# An antibody interface with an HxlR-type helix-turn-helix protein

## The starting complex

The starting design was an antibody Fv that sat against helices and neighbouring loops of an HTH hxlR-type domain-containing protein from Pseudomonadota. All structures and effects described here were computed, and none was measured.

Target sequence: MENKTNDVNMHEEMRRAFNILSGKWKLEIMWLLNQKIYRFGELKKGIPGITQHMLTTKLRELEADGLISRKVYAEVPPRVEYSITAKAKGLEPTMRELTKWWIKHKDTTVINKISVGRPTKQ

Starting design: VH: EVQLVQSGAEVKKPGSSVKVSCKASGGIFYYGPTSWVRQAPGQGLEWMGGIFLWLDMANYAQKFQGRVTITADESTSTAYMELSSLRSEDTAVYYCARGNPPPHPFVSWGQGTLVTVSS VL: NFMLTQPHSVSESPGKTVTISCTRSSGSIISNPVYWYQQRPGSAPTTVIIRYTVRPSGVPDRFSGSIDSSSNSASLTISGLKTEDEADYYCQSYDSTGIIWVFGGGTKLTVL

Modelled complex:
Amino acid sequence: MENKTNDVNMHEEMRRAFNILSGKWKLEIMWLLNQKIYRFGELKKGIPGITQHMLTTKLRELEADGLISRKVYAEVPPRVEYSITAKAKGLEPTMRELTKWWIKHKDTTVINKISVGRPTKQ
Amino acid sequence: EVQLVQSGAEVKKPGSSVKVSCKASGGIFYYGPTSWVRQAPGQGLEWMGGIFLWLDMANYAQKFQGRVTITADESTSTAYMELSSLRSEDTAVYYCARGNPPPHPFVSWGQGTLVTVSS
Amino acid sequence: NFMLTQPHSVSESPGKTVTISCTRSSGSIISNPVYWYQQRPGSAPTTVIIRYTVRPSGVPDRFSGSIDSSSNSASLTISGLKTEDEADYYCQSYDSTGIIWVFGGGTKLTVL
């Protein structure tokens, strides 16, 4: 029997963290925005199969979670840009390690690693 | 648009090595994997291996393990495939291909590099 | 390991419809995405279908992709055939790791 007061909060916080990453299309959107700033049409073109309605919905969810920001430039017509936040950018090392762990352990035979040129900082 | 430009055709003797280059433009090289695919005359497409700098990984088809080395130079946005101990059955067109990254969500292919191995 | 099996060749008249199958020998066709490539003679491949059913920008809407999990297969359908569609067509998917590419043997489409 767990202690009623605080043990539940740890599992809930872990579930909340995973849930912000697990929505359909969210990883694809964040993958693109981790690389550069995008306009809506560019994001839609960059994610085959996403509808305008779904992209709008997922961008709102990501913005509400503080993972992306939306900036409107006062032009005629207005220019709207989406970018990754510092909060979300801080996830990149975690996501890289999670991906490496998954590839190593998903019924995979030994995968050769070859050191290549140094990664460029983003 | 992502474009892939490969090095020119080569004629090689059995037992030698070849190194084919693939320069990417119009995209962010670091975030996209690059694969190498070959096609012998009159034959189908055969995956050889690939490299993904973001994961610091290179992967090889078992058939080519030990003979193929795939590398990349991020500063020049160029991937390389080196095949050693060449045999006549290695005569083929060698393609590089990049899966995803933006702004081109589909696989982009290089023009191909003919490598001829003859005695 | 697994194979992707395609018919060696198919032919049909201009204006008609052709379907090219791609059958996966082991593991489920729905577990890893299927891509389709067109290769005209003397040219590099180009992508015509992404992730089973999705057309990239610039691919005519007469190209469509589908799956049939009961037969463990994916299909490329080309309606309103044109002489310019004469090419080799390859399906491609991934092994269980999701990393290793596996191509079908290719299908030569002849438009008579």

Binder residues carry the prefix H: (heavy chain) or L: (light chain), and target residues carry none. Numbering is sequential along each chain.

In CDR-H2, H:Trp54 lay against Trp31, Glu92 and Arg96, with a hydrogen bond to Glu92 and a backbone hydrogen bond to Arg96. H:Phe52 met Trp31, H:Leu55 met Thr99, and both H:Met57 and L:Ile99 met Ile103. In CDR-H1, H:Ile28 rested on Gln35, H:Tyr30 hydrogen-bonded to Arg96, and H:Tyr31 covered Trp31 and Gln35 while hydrogen-bonding to Asn34. H:Pro105, L:Ile50 and L:Val54 gathered around Pro48, and L:Ser96 and L:Thr97 made backbone hydrogen bonds to Lys106.

## CDR-H2 and the surrounding loops

The first mutant, H:D56S + L:S96I, was predicted to impair binding. H:Asp56 had only grazed Val116, while L:Ser96 had bonded to Lys106. A branched isoleucine may have disturbed CDR-L3, but the mutant could not be placed reliably, and the starting design was retained.

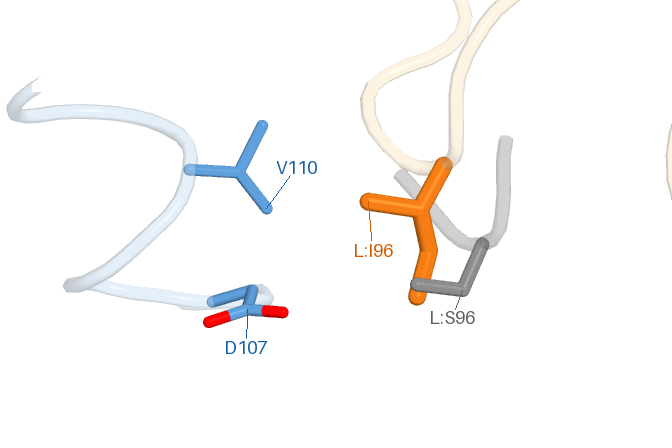
L:S96I beside target Asp107 and Val110, with the old side chain gray, the new one orange and target residues blue. Throughout, dashed lines are the polar contacts of just the one model drawn; the discussion ignores those that don't recur across predictions.

H:I51R + H:D56I was predicted to impair binding severely. Neither original residue had engaged the target firmly, and the mutant had no dependable pose, so contacts offered no explanation. Arginine may have disrupted the antibody's own packing beneath CDR-H2.

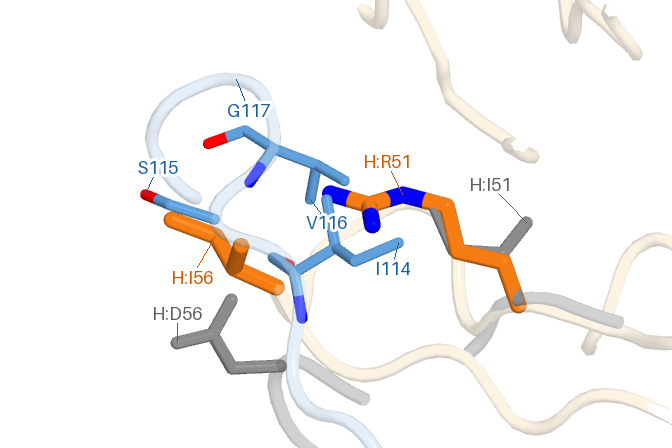
H:I51R + H:D56I laid onto the earlier pose, with target Ile114, Ser115, Val116 and Gly117.

A large impairment was also predicted for H:I51P + H:F52N. Asparagine removed the ring that had leaned on Trp31, while proline, at a position without lasting target contact, could have distorted the backbone. Either might explain why no credible complex emerged.

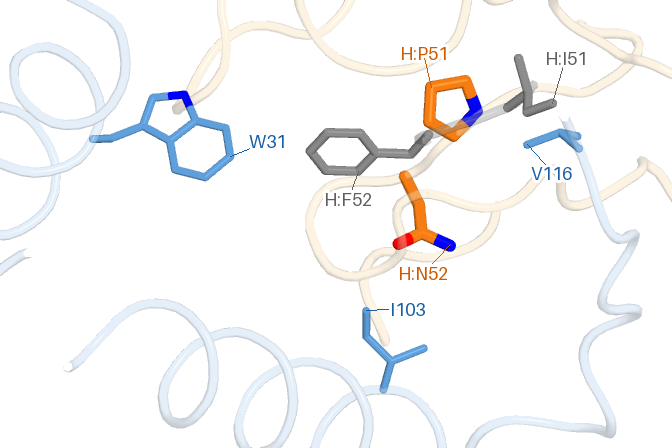
H:I51P + H:F52N laid onto the earlier pose, with target Trp31, Ile103 and Val116.

With H:Y30F + H:W54M, predicted binding was greatly impaired. Phenylalanine lacks the hydroxyl that presumably bonded to Arg96, and methionine offers neither a flat face for Trp31 nor a donor for Glu92. The resulting arrangement was uncertain.

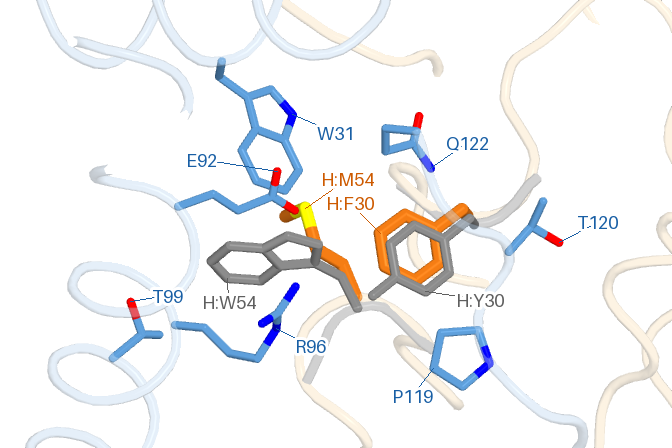
H:Y30F + H:W54M laid onto the earlier pose, with target residues including Trp31, Glu92, Arg96 and Thr99.

H:W54D + L:T97A was likewise predicted to impair binding heavily. No trustworthy pose remained, plausibly because a small acid beside Glu92 traded broad packing for repulsion. The bond from L:Thr97 to Lys106 had involved the backbone, so alanine need not have broken it.

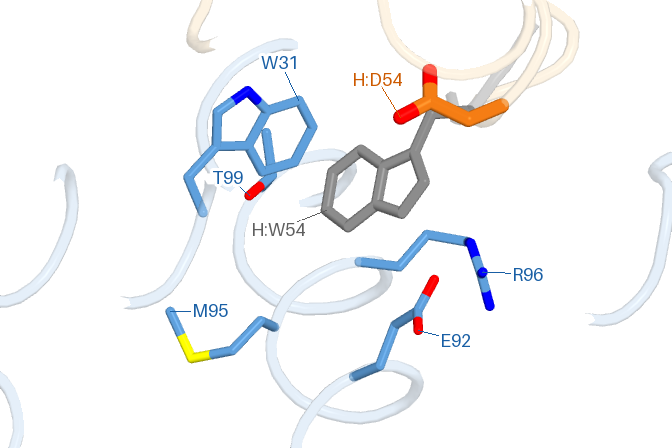
H:W54D laid onto the earlier pose, with target Trp31, Glu92, Met95, Arg96 and Thr99.

H:Y30R + H:P105L was predicted to improve binding and became the best design so far. The tyrosine's bond to Arg96 and the proline's contacts with Gly46 and Pro48 disappeared, and neither replacement found a steady partner. The antibody shifted, however, bringing H:Pro102 onto Trp31, so the benefit may have been indirect. Both changes were carried forward.

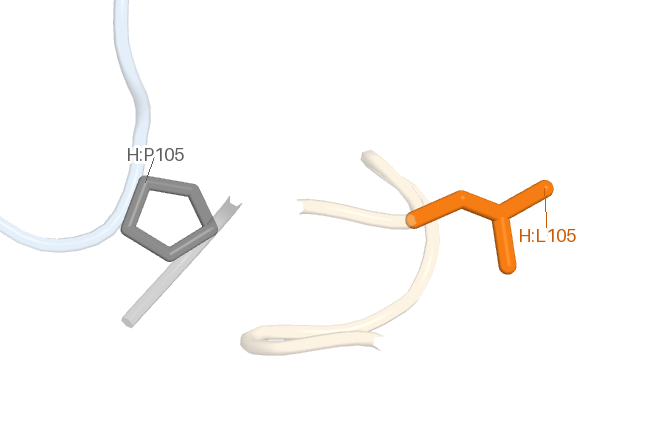
H:P105L, with the old binder laid onto the new pose and no target residue near enough to draw.

## The helical face around Glu92 and its flanks

Relative to this new design, H:W54F + H:D56E was predicted to impair binding. H:Trp54 had by now also reached Met95 and Thr99. In a shifted pose, phenylalanine kept Trp31, Glu92 and the backbone bond, but lost the wider packing and the hydrogen bond to Glu92. H:Tyr31 also lost its bond to Asn34. New salt bridges, from H:Glu56 to Arg96 and H:Arg30 to Glu92, apparently did not compensate, and H:Arg30 also approached the similarly charged Arg96.

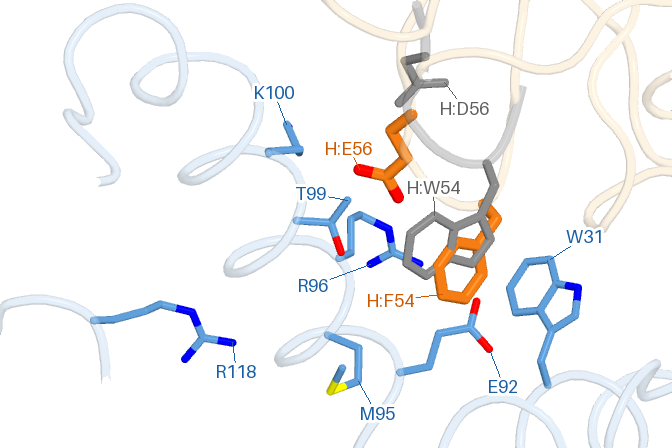
H:W54F + H:D56E with target residues including Trp31, Glu92, Arg96 and Lys100.

For H:D56K + L:I50N, the predicted impairment was large. H:Asp56 had brushed Lys100, so lysine there may have been repelled, while asparagine removed a hydrophobic framework partner for Pro48. The complex was too uncertain to confirm either effect.

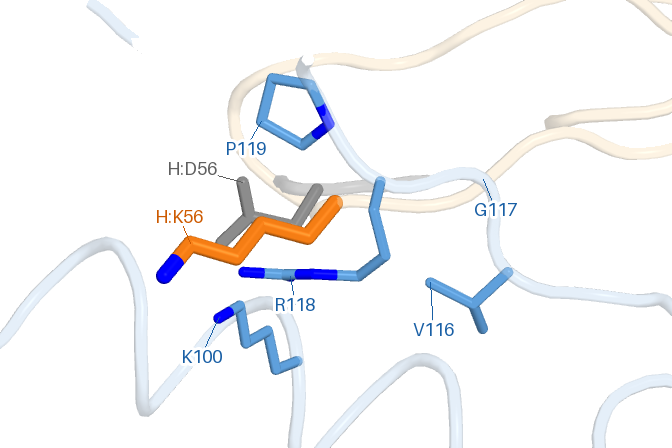
H:D56K laid onto the earlier pose, with target Lys100 and Val116 through Pro119.

H:W54F + H:H104N was predicted to impair binding. Phenylalanine again gave up Met95, Thr99 and the hydrogen bond to Glu92, and asparagine did not maintain the histidine's contact with Pro48. The altered pose also placed H:Arg30 near Arg96.

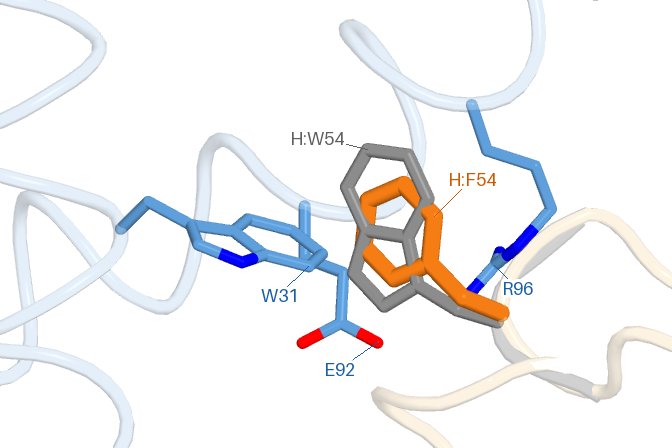
H:W54F with target Trp31, Glu92 and Arg96, the old binder laid onto the new pose.

Predicted binding was also impaired by H:W54Y + H:M57I. Tyrosine still lay against Trp31, Glu92 and Arg96, but lacked the tryptophan's hydrogen bonds and its reach to Met95 and Thr99. Isoleucine, shorter than methionine, scarcely reached Ile103. The accompanying shift brought H:Leu105 onto Pro48.

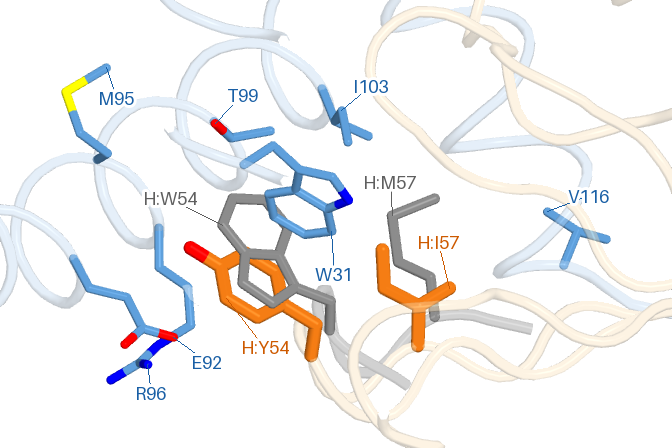
H:W54Y + H:M57I with target residues including Trp31, Glu92, Arg96 and Ile103.

H:W54R + L:T97W was predicted to impair binding sharply. A flexible cation replaced the indole next to Arg96, and a bulky ring replaced the threonine that had bonded to Lys106. Repulsion or crowding could explain the absence of a reliable pose.

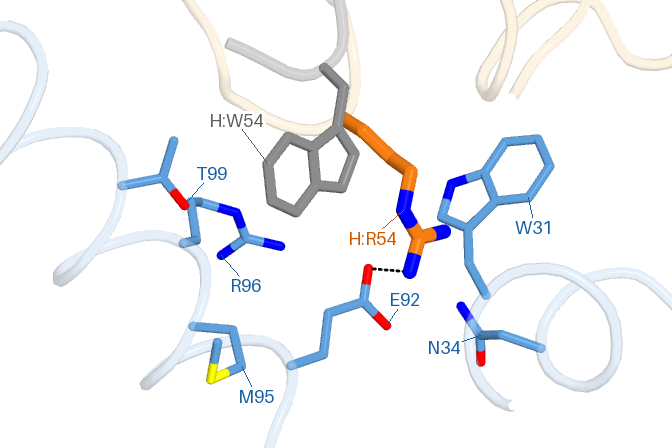
H:W54R with target Trp31, Asn34, Glu92, Met95, Arg96 and Thr99.

H:W54Q + L:G98Y, too, was predicted to impair binding greatly. Glutamine can donate a hydrogen bond but cannot match the indole's surface, and tyrosine may have strained CDR-L3 where glycine had skimmed Lys106. The mutant's placement remained unresolved.

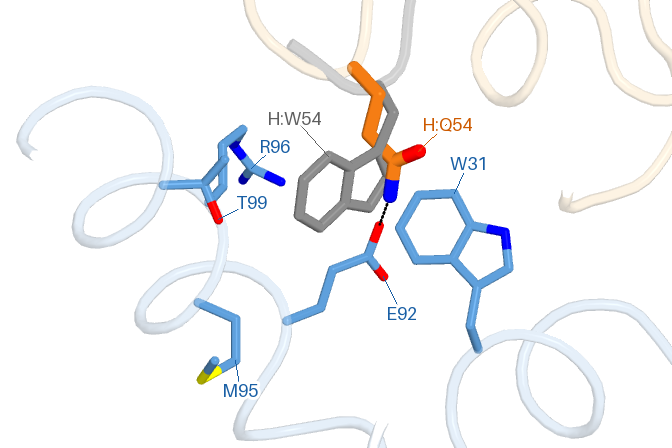
H:W54Q with target Trp31, Glu92, Met95, Arg96 and Thr99.

## CDR-H3 and the other heavy-chain loops

H:G32Q + H:P103I was predicted to improve binding, and both changes entered the best design so far. Glutamine lightly touched Gln35, whereas glycine had had no steady partner. Isoleucine kept the proline's contact with Glu28 but not with Trp31, and H:Tyr31 lost its bond to Asn34 as the pose moved. These contacts did not readily explain the gain.

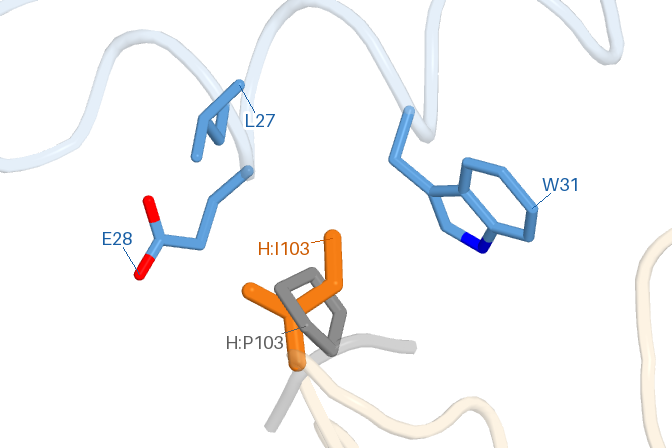
H:P103I with target Leu27, Glu28 and Trp31.

On that background, H:D56E + H:L105D was predicted to impair binding. H:Asp56 already formed a salt bridge with Arg96, and the longer glutamate bridged to Lys100 as well. Aspartate, however, lost the leucine's contact with Gly46. The antibody shifted, gaining packing at Leu32, Asn34 and Lys100 while loosening H:Tyr31 from Glu92 and H:Trp54 from Thr99. The losses may have outweighed the added charge pairing.

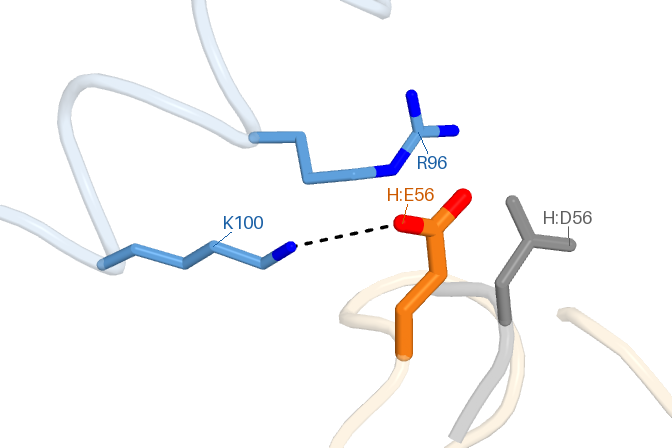
H:D56E with target Arg96 and Lys100.

H:I28G + H:L105P was predicted to improve binding greatly and was kept. Glycine retained little of the isoleucine's contact with Gln35, and the restored proline gave up Gly46 without finding another partner. Nearby, H:Pro102 gained Leu27. Proline may have stiffened CDR-H3 favorably, but the contacts hardly accounted for so large an effect, and neither change was tested alone.

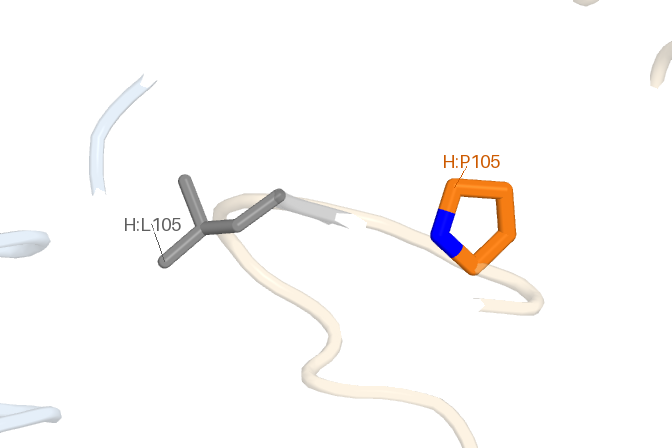
H:L105P, with the old binder laid onto the new pose and no target residue near enough to draw.

## The resulting interface

The last mutant was the best overall, with predicted binding greatly improved over the start. Its net changes were H:I28G + H:Y30R + H:G32Q + H:P103I.

Final design: VH: EVQLVQSGAEVKKPGSSVKVSCKASGGGFRYQPTSWVRQAPGQGLEWMGGIFLWLDMANYAQKFQGRVTITADESTSTAYMELSSLRSEDTAVYYCARGNPPIHPFVSWGQGTLVTVSS VL: NFMLTQPHSVSESPGKTVTISCTRSSGSIISNPVYWYQQRPGSAPTTVIIRYTVRPSGVPDRFSGSIDSSSNSASLTISGLKTEDEADYYCQSYDSTGIIWVFGGGTKLTVL

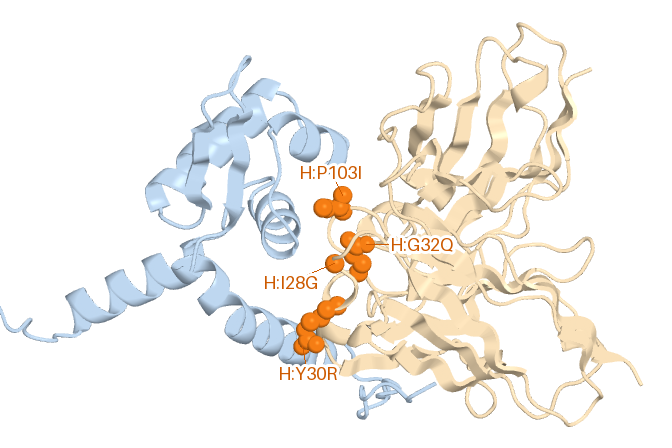
The final complex, with the target pale blue, the binder pale orange and side chains differing from the start as orange spheres.

The predictions favored a binder that surrounded the target's Trp31 with rings, here H:Tyr31, H:Phe52, H:Trp54 and H:Pro102. Tryptophan seemed best suited to H:54, combining broad packing with a hydrogen bond to Glu92. Mutants with smaller aromatics there fared worse, and those with nonaromatic residues far worse, although each carried a second change.

Around this centre, the favored design set hydrophobic side chains against Thr99 (H:Leu55), Ile103 (H:Met57, L:Ile99), Pro48 (L:Ile50, L:Val54), and Glu28 and Leu32 (H:Ile103). Hydrogen bonds joined H:Tyr31 to Lys89 and Glu92, H:Gln32 and H:Asn100 to Gln35, and L:Ser96 to Lys106 and Asp107, while H:Asp56 offered a negative charge to Arg96. Glycine at H:28 and proline at H:105 were favored together despite little direct contact.

Within the limits of paired changes, the predictions argued against replacing H:Trp54, H:Phe52 or H:Asp56, putting arginine or proline at H:51, making L:50 polar, and adding bulk at L:96 to L:98.